Variants of an antibody Fv against the putative N-acetyltransferase YjcF

The starting design is a 229-residue antibody Fv that sits against helix, strand and loop residues of YjcF, a putative N-acetyltransferase from Gammaproteobacteria.

Target sequence: MKVLTSDWNSSKAQLSFVRRQVFILELGIDEQDEWDDKDEDAIHFVAFGTTAVPVGVCRLTEDGQISRLAVLPNYRQQGNGTLLLRKAIQVAREMQIRQVYLHAMVDVQIFYQAHGFSTDGRIFMQAGKPHVKMVREI

Starting design: VH: QVQLVQSGAEVKKPGASVKVSCKAFGYTFTDIIIHWVRQAPGQGLEWVGWIDGDDGETNYAQKFQGRVTMTRDTSISTAYMELSRLRSDDTAVYYCARWDPNTDSGELKDYWGQGTMVTVSS VL: DIQMTQSPSSVSASVGDRVTIACRASQSIISYINWYQQRPGKAPQLLIYAIDALASGVPSRFSGSGSGTDFTLTINSLQPEDFATYYCQQPGSDTVTFGGGTKLEIK

Here is the predicted structure of the unmutated complex.
């Protein structure tokens, strides 16, 4: 498994494919809520399988937010989410960001806790699902 | 530049084996997966399998299980496909191919060998 | 395993025509589709990846579309150099499947 560090214009087709499969088709997020204005200025990560199919994605914005972490269902629990998250943190360190943060769905907090994230604040609703801010010093 | 170069045409009798080579130029062989695809005359493309250049892991199409063996020699950046117990319907052009998602433009890039004709006749 | 059914198996058309080639997947859970062009005597060459993204150097008269199980390749304003066989391809987790091909003949 390899993780490509890229930008939106270079990898839009690969990034869009994974996001549509996970966020729109699987999770039912509205098309217009998935696409925001942050993509063109962000750093993006794509994980590829052995047939060169994109299997996972992640986004890092300049303020240290990690978002849009998604792995196709058949490739979960094989370390792809960990590889994407670790790569995003590595790049954040290279940018001299001292704290990364994310808005985790409540039911996946354990994954981020295992990677050194701690909850920061109260539960809030986003796209119809309960979320919590989580932070990590790096 | 990235290039895949295959061994020359082969003529074999039924029951024999054939071994086709694919030498990779212009990148680190241990970072790639080499696929094999064949095409019988007048027919479509048929995927045979892949080999990982790094650890030699393989995966074969079910049709070829038990007759195909893929190997590699990292010291000369070369992958091999061997097909045993040849039949006349194994007559085909055999291609090696690579799909590379790690391009500067972010596009998927394909590289194909020139093809190796294997003719099985009595 | 995913099976890819391609139709028609052949088509004859004139220069300037619009041609549409269909590809149907046996399952909708994997919808990453690539298209290849193969000219006579040559290796296949990537034409479209990720359903609708044109490979480098591919003219804009080619387009891809589709979702779920149904995918199409469209050639607008057919040119003489488009005489070739076209294949859809679905990369799976560990395997690859090609469609049976569509031979495009120019009248």
């Amino acid at each position: 498994m390899k993780v490509l560090t890229s930008d939106w214009n270079s990898s839009k087709a690969q990034l869009s494919f994974v996001r549509r499969q996970v966020f729109i088709l699987e999770l039912g997020i509205d098309e217009q809520d998935e696409w925001d204005d942050k993509d063109e200025d962000a750093i993006h990560f794509v994980a590829f399988g052995t047939t060169a199919v994109p299997v996972g994605v992640c986004r890092l914005t300049e303020d240290g937010q990690i978002s849009r972490l998604a792995v196709l269902p058949n490739y979960r629990q094989q370390g792809n989410g960990t590889l994407l998250l670790r790569k995003a943190i590595q790049v954040a360190r290279e940018m001299q960001i001292r704290q990364v943060y994310l808005h985790a769905m409540v039911d996946v907090q354990i994954f981020y806790q295992a990677h050194g994230f701690s909850t920061d604040g109260r539960i809030f609703m986003q796209a119809g699902k309960p979320h919590v801010k989580m932070v990590r010093e790096i | 530049q990235v290039q895949l170069v295959q061994s020359g045409a082969e003529v074999k009798k039924p029951g024999a084996s054939v071994k086709v080579s694919c030498k990779a130029f212009g990148y680190t062989f241990t970072d790639i997966i080499i696929h094999w695809v064949r095409q019988a005359p007048g027919q479509g493309l048929e995927w045979v399998g892949w080999i990982d250049g790094d650890d030699g892991e393989t995966n074969y199409a079910q049709k070829f299980q038990g007759r195909v063996t893929m190997t590699r020699d990292t010291s000369i950046s070369t992958a091999y496909m061997e097909l045993s117990r040849l039949r006349s319907d194994d007559t085909a052009v055999y291609y090696c191919a690579r799909w590379d998602p790690n391009t500067d433009s972010g596009e998927l890039k394909d590289y194909w060998g020139q093809g190796t004709m294997v003719t099985v006749s009595s | 395993d995913i099976q890819m059914t391609q139709s028609p198996s052949s088509v004859s058309a004139s220069v300037g025509d619009r041609v549409t080639i269909a590809c149907r997947a046996s399952q909708s859970i994997i919808s990453y589709i690539n298209w290849y062009q193969q000219r006579p005597g040559k290796a296949p060459q990537l034409l479209i990846y990720a359903i609708d993204a044109l490979a480098s150097g591919v003219p804009s008269r080619f387009s891809g579309s589709g979702s779920g199980t149904d995918f199409t390749l469209t050639i607008n304003s057919l040119q003489p150099e488009d005489f070739a066989t076209y294949y859809c391809q679905q990369p799976g987790s560990d395997t690859v499947t090609f469609g049976g091909g569509t031979k495009l003949e120019i009248k």

All structures and binding outcomes here are predicted, not measured. Numbering runs sequentially along each chain rather than by an antibody scheme, and binder residues are marked heavy or light.

Heavy Ile33 and Trp50 rest against target Thr50, and heavy Pro101 against target Phe48 and Ala52. Light Tyr32 lies across target Gln14, Phe17, Val53 and Pro54 and hydrogen-bonds to the glutamine. Light Ser31 and Asp94 hydrogen-bond to target Gln21 and Thr50, respectively, while light Gly92 and Ser93 make backbone hydrogen bonds to target Thr51 and Tyr75. Light Val96 leans on target Thr51.

Variant 1. For light Ala53Tyr with light Pro91Thr, the predicted effect on binding is a large decrease from the start. Originally, light Ala53 in CDR-L2 only grazes target Ala13, and light Pro91 in CDR-L3 grazes target Thr51 and Val53. The variant cannot be placed reliably, so contacts offer no explanation, although losing proline may loosen the loop.

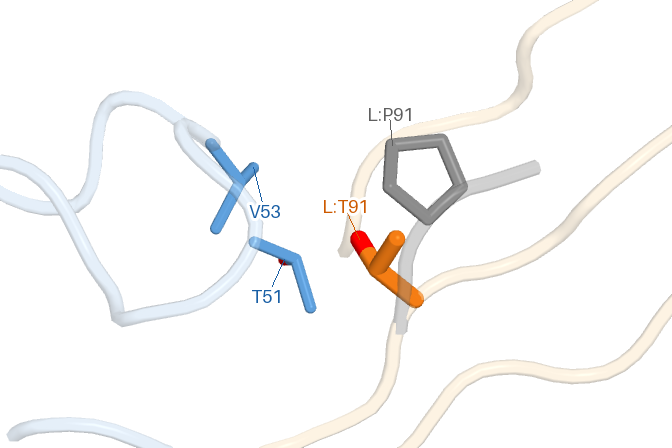
Light Pro91Thr is shown beside target Thr51 and Val53, with the old side chain gray, the new one orange and target residues blue. Each close-up shows one of several predicted models, with close polar atoms joined by dashes; the text goes by what most predictions agree on, which may be fewer bonds.

Variant 2. Heavy Ile33Gln with light Tyr49Met is predicted to make a far poorer binder than the start. Heavy Ile33 in CDR-H1 offers target Thr50 a nonpolar surface, and framework residue light Tyr49 skims target Ala13 and Gln14. No dependable binding geometry emerges, and either change could be responsible.

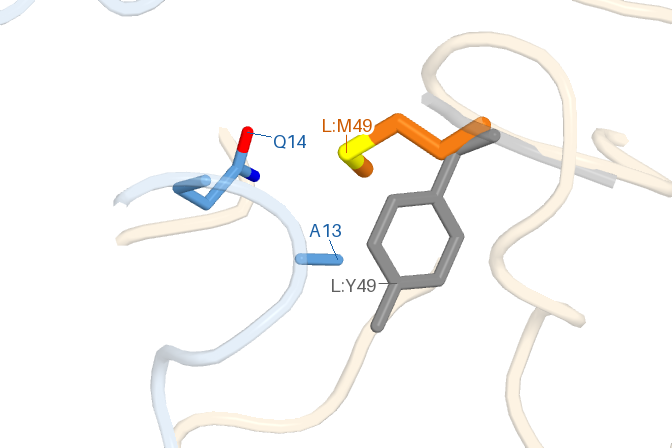
Light Tyr49Met is overlaid on the earlier design's pose, near target Ala13 and Gln14.

Variant 3. In the model, combining heavy Ile33Val and Gly106Asn with light Tyr32Glu and Ser93Glu greatly decreases binding, so the start remains the best design so far. The variant's placement is uncertain. One plausible cause is the exchange of the CDR-L1 tyrosine ring for a charge beside nonpolar target Phe17, Val53 and Pro54, but that change is not isolated.

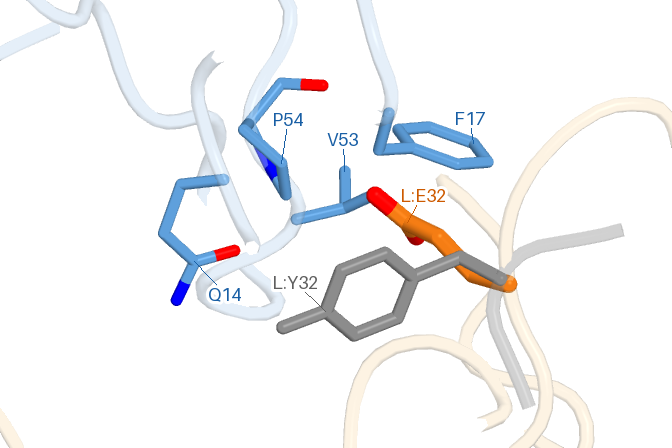
Light Tyr32Glu is overlaid on the earlier design's pose, with target Gln14, Phe17, Val53 and Pro54.

Variant 4. Carrying heavy Leu108Pro, the modelled complex appears more stable than the start, and this becomes the best design so far. The CDR-H3 leucine brushes target Gln14 and Ala52, and the proline only Gln14. Elsewhere, heavy Pro101 gains a backbone hydrogen bond to target Gln14, light Tyr32 loses its bond to that residue, and light Pro91 settles against target Val53. Proline restricts the backbone, so the benefit probably comes through loop shape.

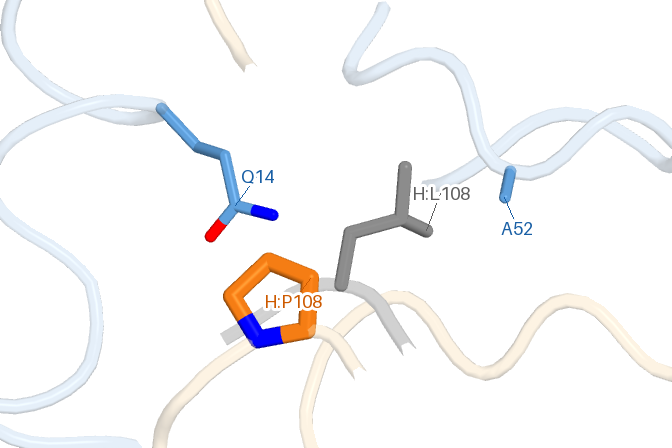
Heavy Leu108Pro is shown with target Gln14 and Ala52.

Variant 5. When introduced into variant 4, heavy Trp50His and light Tyr32Ile severely impair predicted binding. Heavy Trp50 in CDR-H2 covers target Thr50, and light Tyr32 covers target Phe17, Val53 and Pro54. Their smaller replacements may fill these sites poorly, but the variant has no trustworthy pose in which to check.

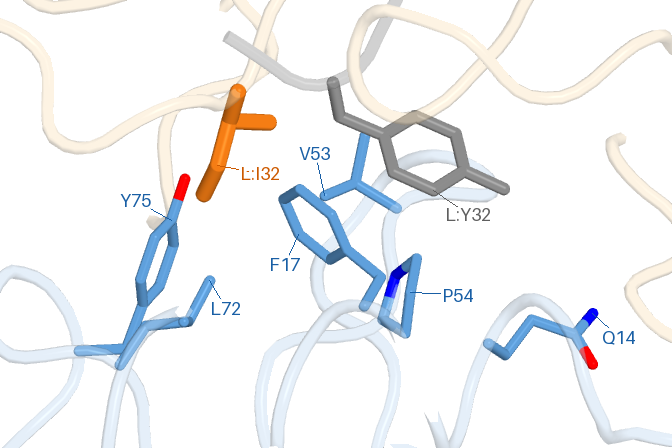
Light Tyr32Ile is shown with target residues including Gln14, Phe17, Val53 and Pro54.

Variant 6. For light Ile29Gln with light Tyr32Asn, the computed result is a large drop in binding from variant 4, with no well-defined placement. Light Ile29 hardly reaches target Asn74, so losing the tyrosine's broad nonpolar contact is the likelier cause. Charged, aliphatic and polar replacements of this ring all fare badly, though always alongside other changes.

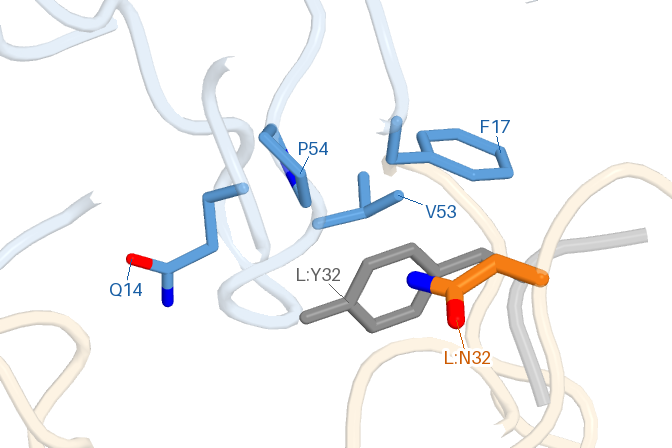
Light Tyr32Asn is overlaid on the earlier design's pose, with target Gln14, Phe17, Val53 and Pro54.

Variant 7. Heavy Gly106Lys with heavy Pro108Leu is predicted to give a poorer binder than variant 4. Where the glycine skims target Ser10 and Ser11, the lysine forms a salt bridge with target Asp7. Heavy position 108 still only grazes target Gln14. Heavy Thr103 replaces heavy Asn102 against target Leu4, and heavy Pro101 loses its backbone bond to target Gln14. The salt bridge apparently cannot offset the loss of the proline, the glycine or both.

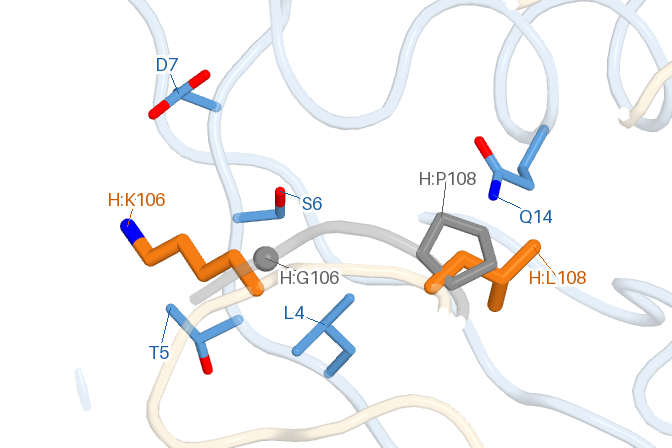
Heavy Gly106Lys and Pro108Leu are shown near target Leu4, Asp7 and Gln14, with the old binder overlaid on the new pose.

Variant 8. According to the model, light Asp94Gln leaves binding about the same, and variant 4 is retained. The CDR-L3 aspartate lightly touches target Thr50 and Thr51, and the glutamine target Met1 and Thr50. The binder shifts, bringing heavy His35 and Trp99 against target Thr50 and Thr51, and heavy Asp52 into a salt bridge with target Lys2. Contacts with target Leu4, Ala13 and Gln14 are lost, and the trade seems roughly even.

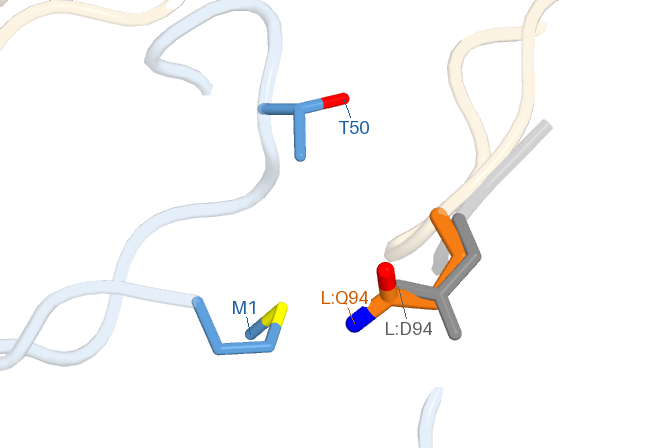
Light Asp94Gln is shown near target Met1 and Thr50, with the old binder overlaid on the new pose.

Variant 9. With heavy Asn102Asp and light Ser93Glu, the predicted complex appears more stable than variant 4, and both changes are carried forward. Light Glu93 keeps the serine's backbone bond and packing with target Tyr75, and also reaches target Asn74. Heavy position 102 gives up close contact with target Leu4 and a hydrogen bond to target Ser11. Further along CDR-H3, however, heavy Asp104, Ser105 and Gly106 gain backbone bonds to target Ser6, Ser11 and Gln14, respectively. These may outweigh the losses, which include bonds from heavy His35 and Pro101, but neither change can be credited alone.

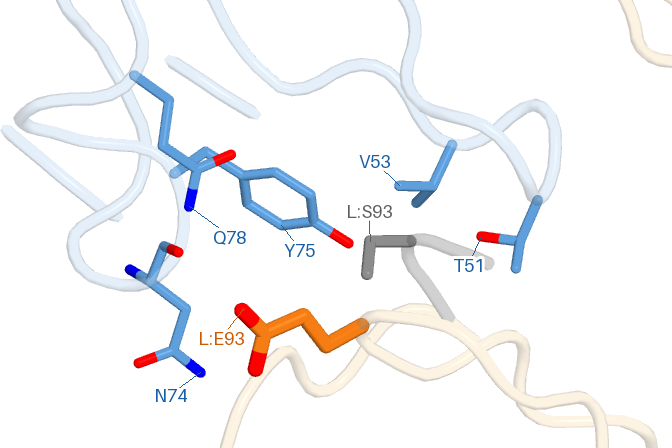
Light Ser93Glu is shown with target Thr51, Val53, Asn74, Tyr75 and Gln78.

Variant 10. Introducing heavy Ile33Ser and Pro101Arg into variant 9 sharply impairs modelled binding. The serine loses the isoleucine's faint contact with target Thr50. The proline nestles against target Met1, Phe48 and Ala52, whereas the arginine packs only against Phe48 and bonds to the Ala52 backbone. Light Tyr32 also stops packing against target Gln14. A compact nonpolar ring probably suits this patch better than a long, charged side chain.

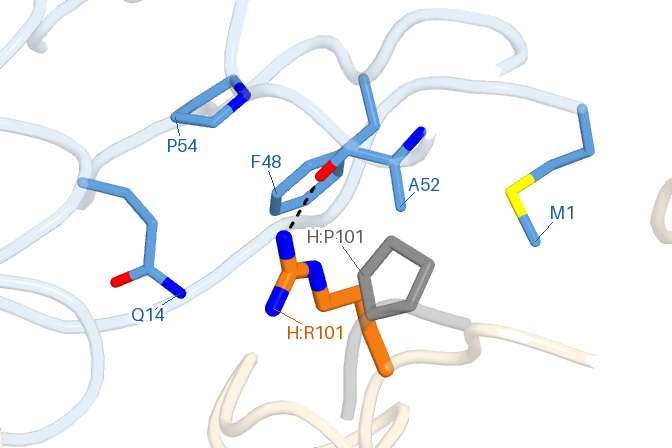
Heavy Pro101Arg is shown with target Met1, Gln14, Phe48, Ala52 and Pro54.

Variant 11. For light Ile29Leu with light Ile30Leu, the predicted difference in binding is negligible, and variant 9 stays the best design so far. Light position 29 loses a marginal contact with target Asn74, and light position 30 moves from target Phe17 and Tyr75 to Gln21. Similar size and hydrophobicity may explain the tolerance.

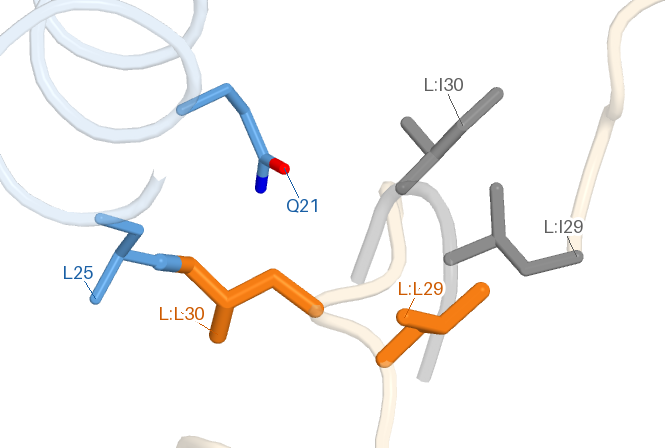
Light Ile30Leu and Ile29Leu are shown near target Gln21 and Leu25, with the old binder overlaid on the new pose.

Variant 12. Heavy Pro108Leu with light Gly92Pro is expected to yield a weaker binder than variant 9. Light Gly92 makes backbone bonds to target Thr51 and Tyr75, while proline, which is rigid and lacks an amide hydrogen, merely brushes Tyr75. Heavy Leu108 adds only a slight touch on target Ala52, and the backbone bonds from heavy positions 104 to 106 disappear. New contacts from light Ile30 to target Val53 and light Pro91 to target Thr51 seem not to compensate.

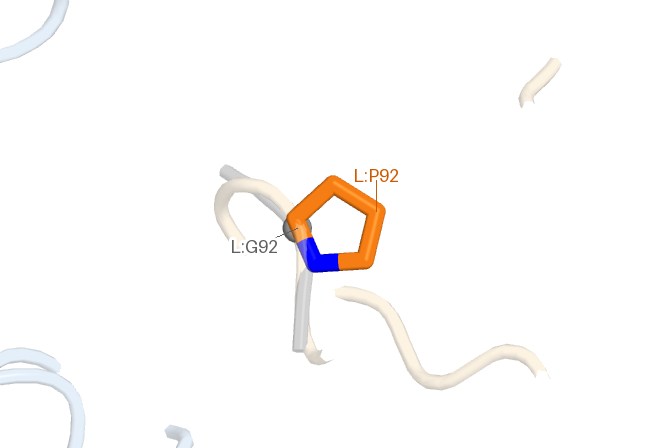
Light Gly92Pro is shown, with no target residue near enough to draw.

Variant 13. In the model, heavy Gly106Asp with light Asp94Phe decreases binding relative to variant 9. Heavy Asp106 loses the glycine's backbone bond to target Gln14, and light Phe94 remains as peripheral to target Thr50 and Thr51 as its predecessor. Hydrogen bonds from heavy Asp104, heavy Ser105 and light Tyr32 also go, although the gains include a salt bridge from heavy Asp102 to target Lys2. A side chain at heavy position 106 may disturb how the loop lies.

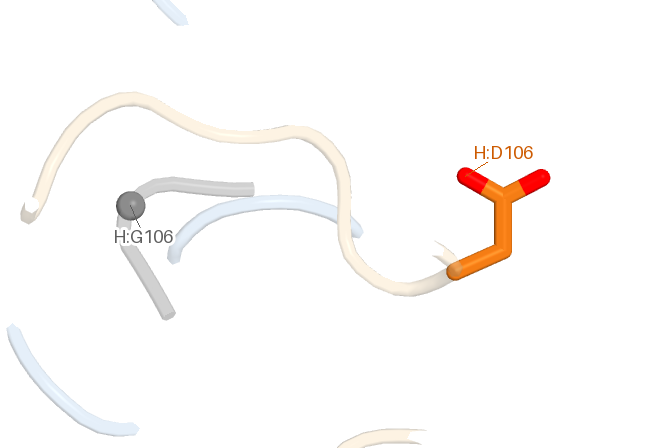
Heavy Gly106Asp is shown with the old binder overlaid on the new pose and no target residue near enough to draw.

Variant 14. Carrying heavy Trp99Tyr and Asp104Asn with light Ile29Glu and Gly92Asn, the computed complex appears more stable than variant 9, and all four changes are kept. Heavy position 99 still grazes target Ala52, heavy position 104 retains its backbone bond to target Ser6, and light Glu29 makes no consistent contact. Light Asn92 loses the glycine's backbone bonds, so those appear dispensable. Meanwhile, light Pro91 gains a backbone bond to target Thr51, and light Glu93 a hydrogen bond to target Asn74. A better-seated CDR-L3 could explain the gain, though no single change is isolated.

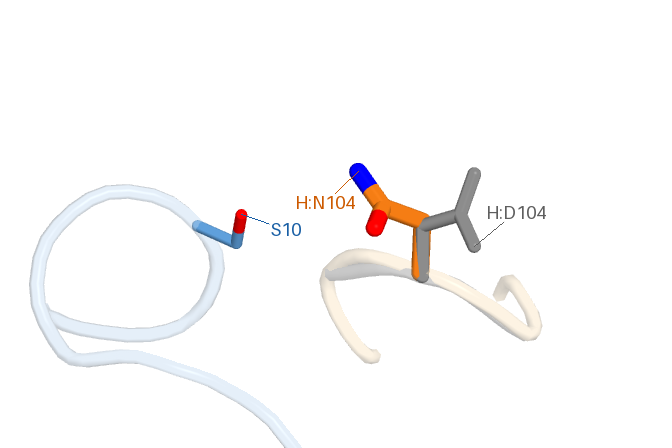
Heavy Asp104Asn is shown with target Ser10.

Variant 14 is the best design overall, with a confidently modelled interface and far better predicted binding than the start. It carries heavy Trp99Tyr, Asn102Asp, Asp104Asn and Leu108Pro, and light Ile29Glu, Gly92Asn and Ser93Glu.

Final design: VH: QVQLVQSGAEVKKPGASVKVSCKAFGYTFTDIIIHWVRQAPGQGLEWVGWIDGDDGETNYAQKFQGRVTMTRDTSISTAYMELSRLRSDDTAVYYCARYDPDTNSGEPKDYWGQGTMVTVSS VL: DIQMTQSPSSVSASVGDRVTIACRASQSEISYINWYQQRPGKAPQLLIYAIDALASGVPSRFSGSGSGTDFTLTINSLQPEDFATYYCQQPNEDTVTFGGGTKLEIK

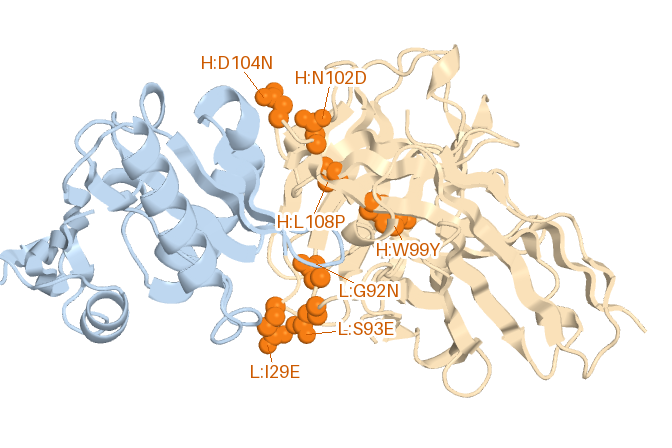
The whole final complex is shown with the target pale blue, the binder pale orange and side chains that differ from the start as orange spheres.

The predictions favor rings on the target's nonpolar surfaces: light Tyr32 over target Phe17, Val53 and Pro54, heavy Pro101 on target Phe48 and Ala52, heavy Trp50 on target Thr50, and light Pro91 on target Val53. They also favor a CDR-H3 that makes backbone bonds to target Ser6, Ser11 and Gln14, with glycine at heavy position 106 and proline at 108, and a long polar residue such as glutamate at light position 93, beside target Asn74 and Tyr75. Only heavy Pro108 shows a benefit in isolation, so the other preferences are inferred from grouped changes. The models argue against replacing those rings, putting proline at light position 92, or adding a charge at heavy position 106, even when a salt bridge results.